# Designing a minibinder against aegerolysin Aa-Pri1

The binder covers a patch of aegerolysin Aa-Pri1 where strands bearing aromatic and aliphatic side chains meet the target's N-terminal segment and neighbouring loops.

Target sequence: MAYAQWIILAIYNGLADGSITIKNVNLKLGKFFGESSMDYEMSADRINRKTIVTNETRYVRACGRAHSPSGTEGSLELYQADVKICKIYWSCPWGSKSNEFRIEDHDPTTSQYWVNCGPYSRESGAIGVVTLAIKPAWRYST

Starting minibinder, 67 residues: QTPLEFIEEMLQDPDLPPRERRMLRQLREIARENPDAFGPEVIRLAARGNREAFLAPFLGDDDDDDD

Here is the predicted structure of the unmutated complex.
């Protein structure tokens, strides 16, 4: 029995001089999972405060629960030091409902960060692997 | 090749590490039941035949495999 509702965030740090820190991880529905199997739950605490150094990618993986038709829903925030980059929200509901993925708390007209989101599935089923790239905004590049 | 075809090809390798085999069996079931589960990046990696890059999103971080 496979998990039909899932998301993997592939977060790439394209900032030249600083780590990105994951903060305020909140999982409303489902579970995080780690390497080797979607059956093994990983606590939000292992994800929270993790860092992504320059030119590295870190993965955050969530899916539904085997005994509950709940799907997965949650959020996390990305920081460089004490500066908030954005908030990421996902919803991958059970059934024929649409998926949601949103970048919040980021204003592309004023932010010093460029935040780019790759394609993902808005249809029912899994959101899939979402590539999120963080770079300096072009008007702040030196 | 599609993600399902690549997964099935990799599963034929007798030297496949047990952790990778377990993950690939789960991914095979996902691909059979929900072909829309794999987004464009994973589809591209399957077409190129890059095993390490294809598995990285699912097996990725050294810090998270202390189980």
């Amino acid at each position: 029995m496979a998990y039909a509702q899932w998301i993997i965030l592939a977060i790439y740090n394209g900032l030249a001089d600083g780590s990105i820190t994951i903060k305020n991880v909140n999982l409303k529905l489902g579970k995080f999972f780690g390497e080797s199997s979607m059956d093994y739950e990983m606590s939000a605490d292992r994800i929270n405060r993790k860092t992504i150094v320059t030119n590295e990618t870190r993965y955050v993986r969530a899916c539904g629960r085997a005994h509950s038709p709940s799907g997965t829903e949650g959020s996390l925030e990305l920081y460089q030091a004490d500066v908030k980059i954005c908030k990421i929200y996902w919803s991958c509901p059970w059934g024929s409902k649409s998926n949601e993925f949103r970048i919040e708390d980021h204003d592309p007209t004023t932010s010093q960060y460029w935040v780019n989101c790759g394609p993902y599935s808005r249809e029912s089923g899994a959101i899939g692997v979402v590539t999120l790239a963080i770079k300096p905004a072009w008007r702040y590049s030196t | 090749q599609t993600p399902l075809e690549f997964i099935e090809e990799m599963l034929q390798d007798p030297d496949l590490p047990p952790r990778e085999r377990r993950m690939l069996r789960q991914l095979r079931e996902i691909a059979r039941e929900n072909p829309d589960a794999f987004g464009p990046e994973v589809i591209r990696l399957a077409a190129r035949g890059n095993r390490e890059a294809f598995l990285a999103p699912f097996l990725g971080d050294d810090d998270d495999d202390d189980d």

The target's strands present Trp6, Ile8, Tyr59, Arg61 and Val129, while a loop from Glu35 to Asp39 sets Met38 among polar neighbours. All structures and effects described here come from computation, not experiment. Each step mutates the parent sequence, meaning the best design so far.

## Step 1: Ala37 to Ser

Problem: How does Ala37 to Ser alter the way the binder recognises the target?

Solution: Predicted recognition improves greatly. In a binder loop, Ala37 rests against target Trp6, whereas serine only grazes Trp6 and Ala126. New packing appears nearby, where binder Ile30, Phe38 and Pro40 meet target Tyr3, Trp6 and Tyr120, respectively. The small polar side chain may help the loop settle so that its neighbours fit better. Ser37 is carried forward.

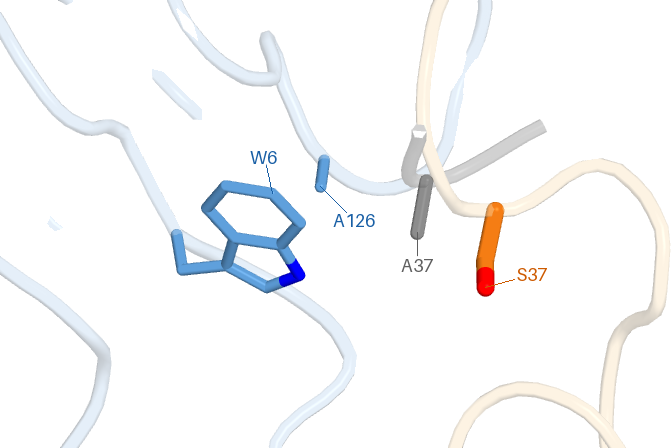
Ala37 to Ser, with the old side chain gray, the new one orange, and target Trp6 and Ala126 blue. Here and below, any dashes link polar atoms that lie close in one sampled model; the discussion ignores those that don't recur across predictions.

## Step 2: Gln26 to Tyr

Problem: Would Gln26 to Tyr leave the binder binding any differently from the parent sequence?

Solution: Yes, more weakly, by prediction. From helix 2, Gln26 lies against target Ser37 and Met38, hydrogen bonding to the Met38 backbone and to Asp39. Tyrosine packs against target Ala2 and Met38 but makes neither bond, which probably explains the drop. Gln26 stays.

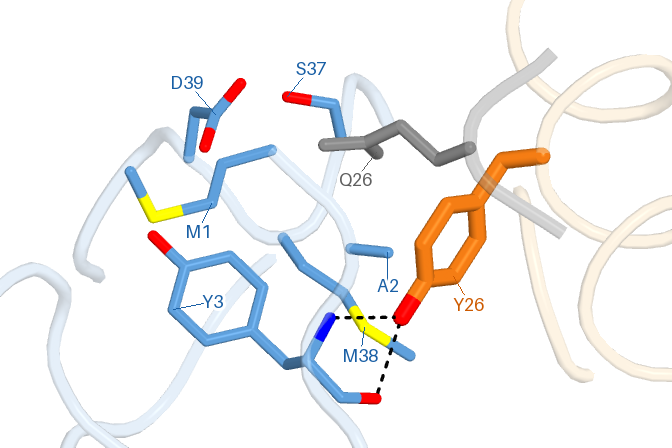
Gln26 to Tyr near target Ala2, Ser37, Met38 and Asp39.

## Step 3: Gln26 to Asn and Glu41 to Asp

Problem: True or false: with Gln26 to Asn and Glu41 to Asp, the binder is no longer expected to bind as well as the parent sequence.

Solution: True, it is expected to bind far less well. Asn26 keeps the bond to the target's Met38 backbone but trades Asp39 for Ser37. On helix 3, Glu41 leans on target Val129 and Thr131, while Asp41 finds no lasting partner. Both side chains may now be too short, though their effects cannot be separated. Neither mutation is kept.

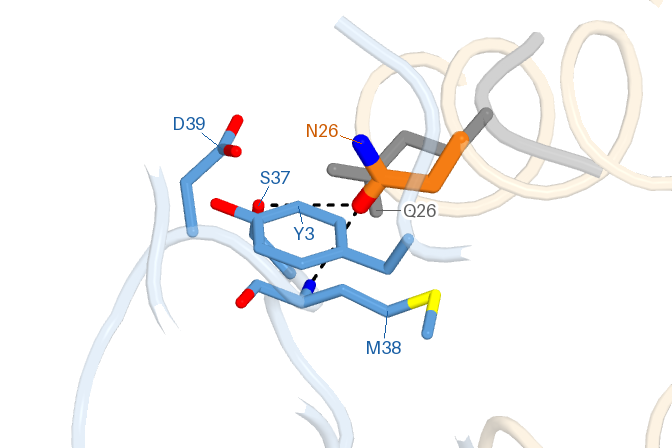
Gln26 to Asn near target Ser37, Met38 and Asp39.

## Step 4: Val42 to Ile

Problem: Can I order Val42 to Ile without worrying about losing binding?

Solution: No, binding is predicted to drop. Either side chain at this helix 3 position touches target Val129. Elsewhere, binder Ser37 gains target Ala126, but Ile30 loses target Ala2 and Tyr3, and Pro40 loses target Tyr120. The extra carbon may nudge the binder out of place. Val42 stays.

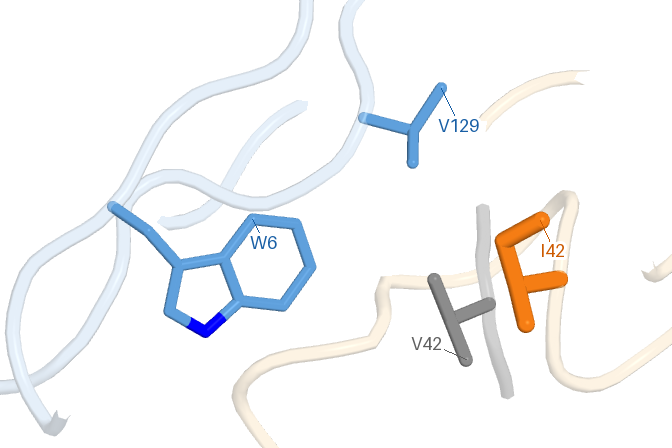
Val42 to Ile near target Trp6 and Val129.

## Step 5: Gln26 to Phe

Problem: Is the Gln26 to Phe variant a poorer binder than the parent sequence?

Solution: Yes, a much poorer one as modelled. The ring lies against target Met1 and Met38 but has no polar group to replace glutamine's hydrogen bonds. Binder Glu29 and Ile30 also lose target Ala2. Tyrosine, asparagine and phenylalanine all give up the bond to target Asp39, suggesting that both reach and polarity matter. Gln26 stays.

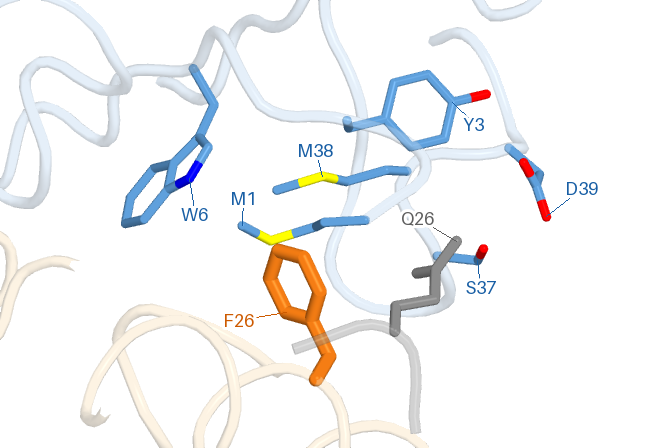
Gln26 to Phe near target Met1, Ser37, Met38 and Asp39.

## Step 6: Glu33 to Trp

Problem: Does Glu33 to Trp weaken or strengthen the binder's association with the target?

Solution: It sharply weakens the predicted association. Glu33, on helix 2, rests against target Ala2. With tryptophan the binder cannot be placed reliably, so its new contacts are unknown. The large ring may be hard to fit beside the target's N-terminus. The mutation is dropped.

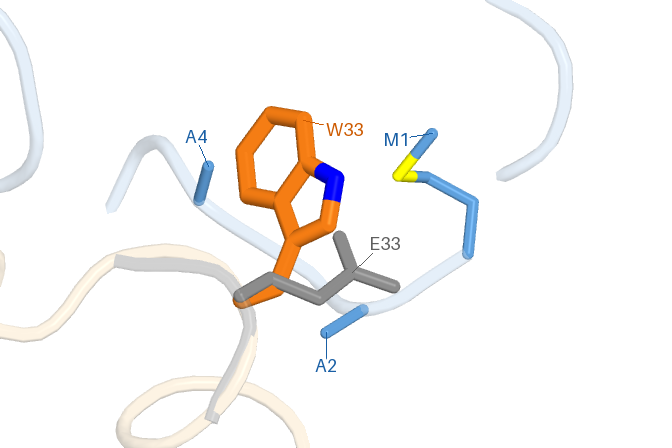
Glu33 to Trp, overlaid on the parent's pose, near target Met1, Ala2 and Ala4.

## Step 7: Arg19 to Asn

Problem: How does Arg19 to Asn alter recognition of the target?

Solution: Computed recognition worsens greatly. Arg19, on helix 2, forms a salt bridge with target Glu35. Short, neutral asparagine cannot supply that charge pairing. This is a plausible cause, although the variant yields no dependable structure of the complex to inspect. Arg19 stays.

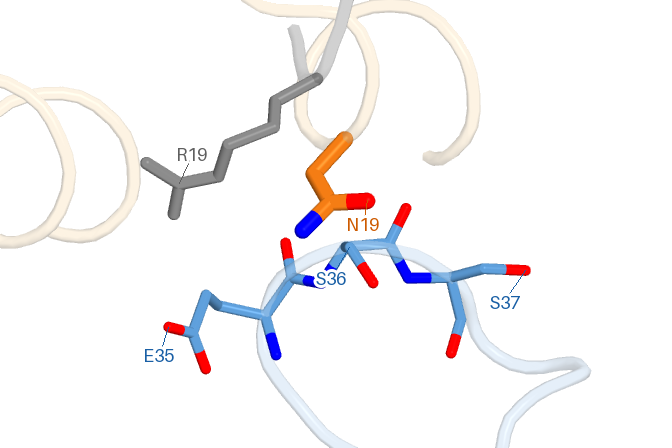
Arg19 to Asn, overlaid on the parent's pose, near target Glu35, Ser36 and Ser37.

## Step 8: Glu33 to His

Problem: Would Glu33 to His leave the binder binding any differently from the parent sequence?

Solution: No, predicted binding is essentially the same. Histidine gives up glutamate's packing against target Ala2 and finds no stable replacement. That contact and the negative charge therefore seem dispensable, pointing to size as tryptophan's problem. The parent sequence keeps Glu33.

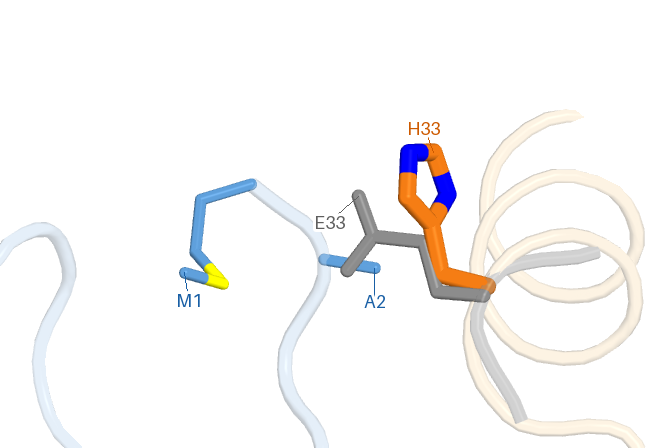
Glu33 to His near target Met1 and Ala2.

## Step 9: Pro57 to Gln

Problem: True or false: with Pro57 to Gln, predicted binding falls short of the parent sequence's.

Solution: True, it is predicted to fall far short. Pro57, on helix 4, sits against target Ile8 and Val129, and its backbone hydrogen bonds to target Arg61. Glutamine leaves the binder's position uncertain. A flexible polar chain probably suits this hydrophobic spot less than a compact ring does. Pro57 stays.

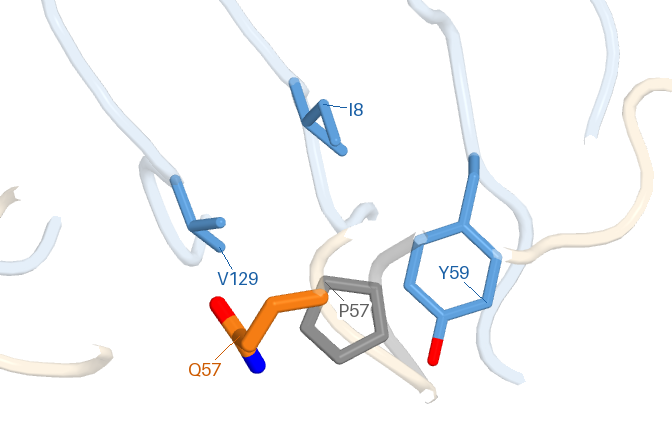
Pro57 to Gln, overlaid on the parent's pose, near target Ile8, Tyr59 and Val129.

## Step 10: Pro57 to Tyr

Problem: Can I order Pro57 to Tyr without risking a loss of binding?

Solution: No, binding is expected to drop steeply. Again no trustworthy arrangement emerges. Tyrosine offers plenty of nonpolar surface, so the site at target Ile8 and Val129 seems to need proline's small size or constrained backbone as well. The mutation is discarded.

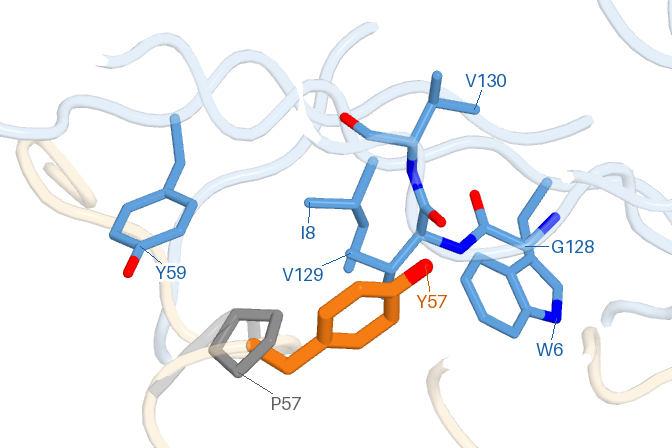
Pro57 to Tyr, overlaid on the parent's pose, near target Trp6, Ile8, Tyr59 and Val129.

## Step 11: Asn34 to Gln and Asp67 to Gln

Problem: Is the variant with Asn34 to Gln and Asp67 to Gln a poorer binder than the parent sequence?

Solution: No, it is predicted to be a better one. Neither original loop residue holds a contact with the target. The longer Gln34 reaches target Ala4, while Gln67, at the binder's C-terminus, brushes target Arg46. The backbone of binder Ser37 also gains a hydrogen bond to target Trp6. A closer fit along the target's N-terminal stretch may help, but neither mutation can be credited alone. Both are carried forward.

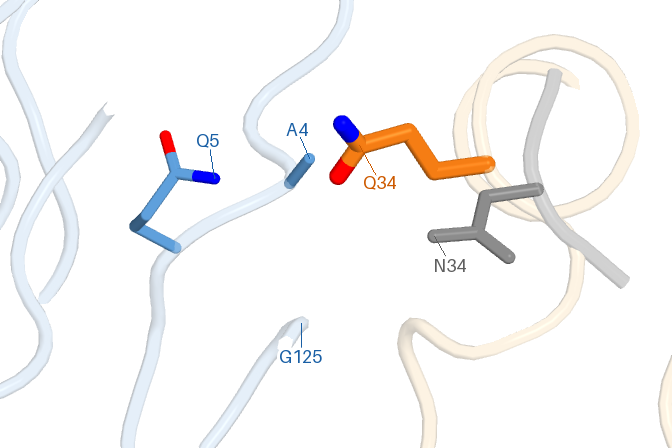
Asn34 to Gln near target Ala4, Gln5 and Gly125.

## Step 12: Val42 to Ile

Problem: In this parent sequence, does Val42 to Ile weaken or strengthen the association?

Solution: It weakens the modelled association. Isoleucine again keeps the contact with target Val129 while others shift. Binder Glu33 and Gln34 gain target Met1 and Ile30 gains target Trp6, but Glu29 and Ile30 lose target Ala2 and Met23 loses target Met38. The repeated result suggests little room for added bulk. Val42 stays.

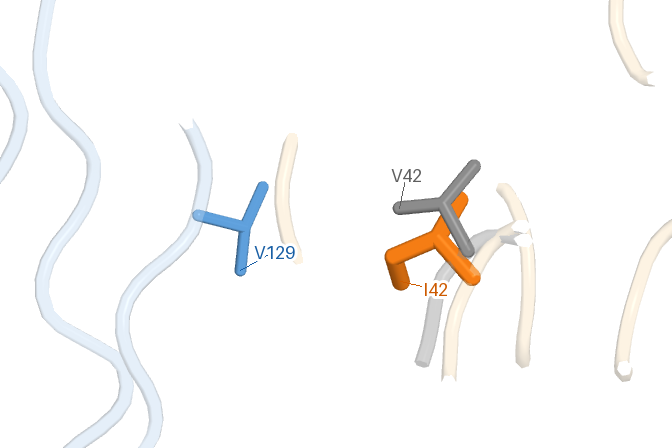
Val42 to Ile near target Val129, with the parent overlaid on the variant's pose.

## Step 13: Leu59 to Phe

Problem: How does Leu59 to Phe change the way the binder recognises the target?

Solution: Predicted recognition worsens. Leu59, on helix 4, only skims target Glu35 and Arg61. Phenylalanine presses against that glutamate, and binder Arg22 and Met23 gain packing too. These gains do not explain the decline, though a carboxylate may be a poor partner for a nonpolar ring. Leu59 stays.

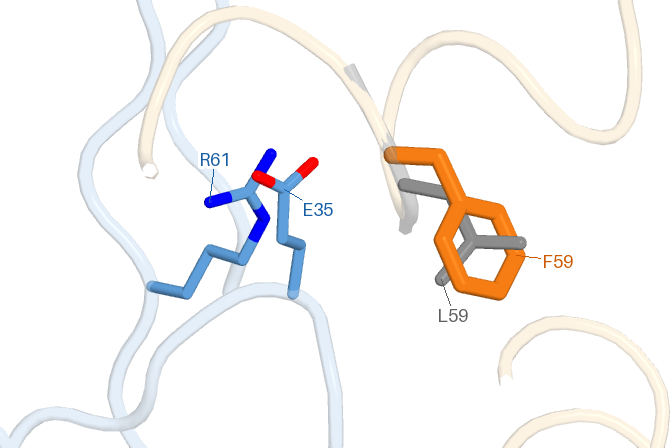
Leu59 to Phe near target Glu35 and Arg61.

## Step 14: Phe38 to Trp and Arg44 to Lys

Problem: Would Phe38 to Trp with Arg44 to Lys make any difference to binding?

Solution: No, essentially none is predicted. Loop residue Phe38 packs against target Trp6, whereas tryptophan makes glancing contact with Trp6, Gly128 and Val129. Binder Ile30 gains target Ala4, perhaps offsetting the looser fit. Position 44, on helix 3, has no persistent target contact either way. Neither mutation is kept.

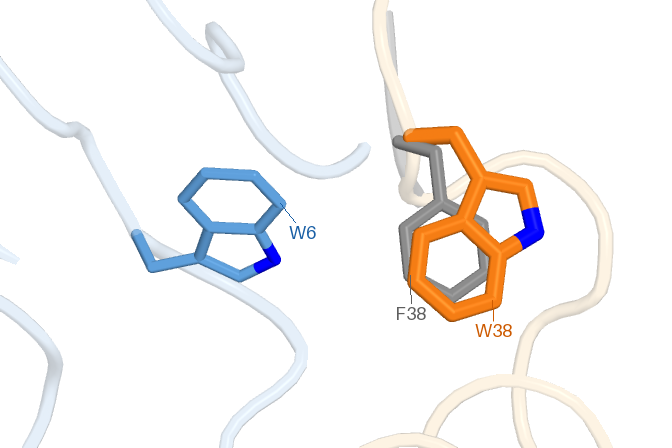
Phe38 to Trp near target Trp6.

## Step 15: Ala56 to Arg

Problem: True or false: with Ala56 to Arg, the binder is no longer expected to bind as well as the parent sequence.

Solution: False; it is now expected to bind better. On helix 4, both alanine and arginine only lightly touch target Tyr59 and Arg61, so the contacts leave the gain unexplained. Arg56 is carried forward.

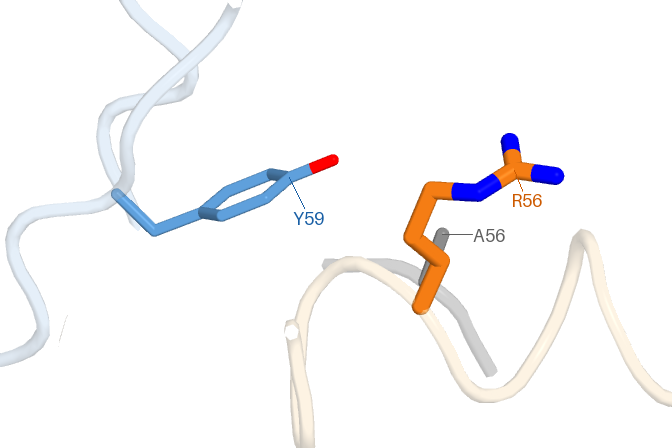
Ala56 to Arg near target Tyr59.

## Step 16: Arg51 to Lys and Asp65 to Glu

Problem: Can I order Arg51 to Lys with Asp65 to Glu without worrying about losing binding?

Solution: No, predicted binding drops. Neither residue at position 51, on helix 4, steadily engages the target. In the binder's tail, Asp65 grazes target Arg58, and glutamate loses even that. Binder Met23 and Glu33 lose target Met38 and Ala2, respectively, and the Phe58 backbone loses its hydrogen bond to target Arg61. The effect may thus be indirect, and either mutation could be responsible. Both are dropped.

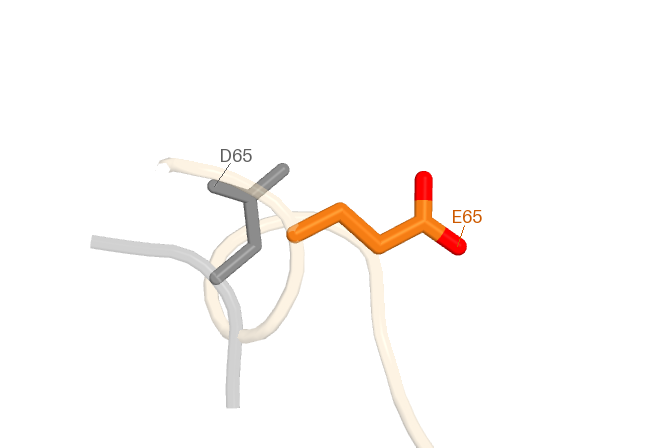
Asp65 to Glu, with no target residue close enough to draw.

## What this target wants from a binder

The best design combines Asn34 to Gln, Ala37 to Ser, Ala56 to Arg and Asp67 to Gln. It is predicted to bind far better than the start, with a confidently modelled interface.

Final sequence: QTPLEFIEEMLQDPDLPPRERRMLRQLREIAREQPDSFGPEVIRLAARGNREAFLRPFLGDDDDDDQ

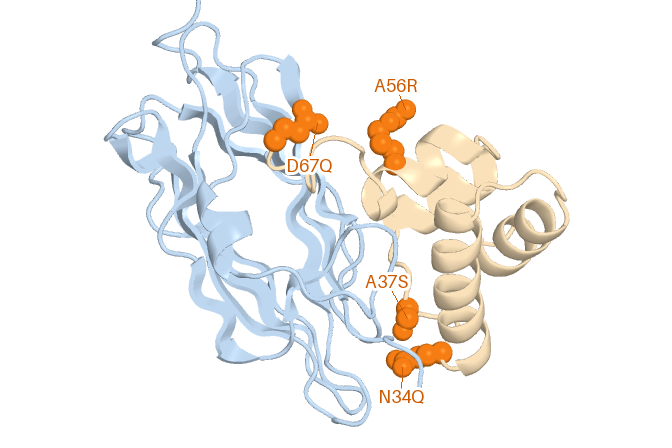
The final complex, with the target pale blue, the binder pale orange and side chains that differ from the start as orange spheres.

The predictions favor compact nonpolar side chains against the target's strands: binder Pro57 on Ile8 and Val129, and valine at position 42. Binder Phe58 covers target Trp6 and Ile8, while Met23 and Ile30 meet target Met38, though these positions go unvaried. Along the target's polar loop, they favor binder Gln26, which bonds to both the Met38 backbone and Asp39, and Arg19, although its salt bridge is not among the final contacts.

Near target Ala4 and Trp6, the small polar Ser37 brings the largest predicted gain. Gln34 and Gln67 are favored as a pair, and Arg56 for unclear reasons. The predictions argue against aromatic rings at binder positions 26, 57 and 59, tryptophan at 33, isoleucine at 42, asparagine at 19 and glutamine at 57.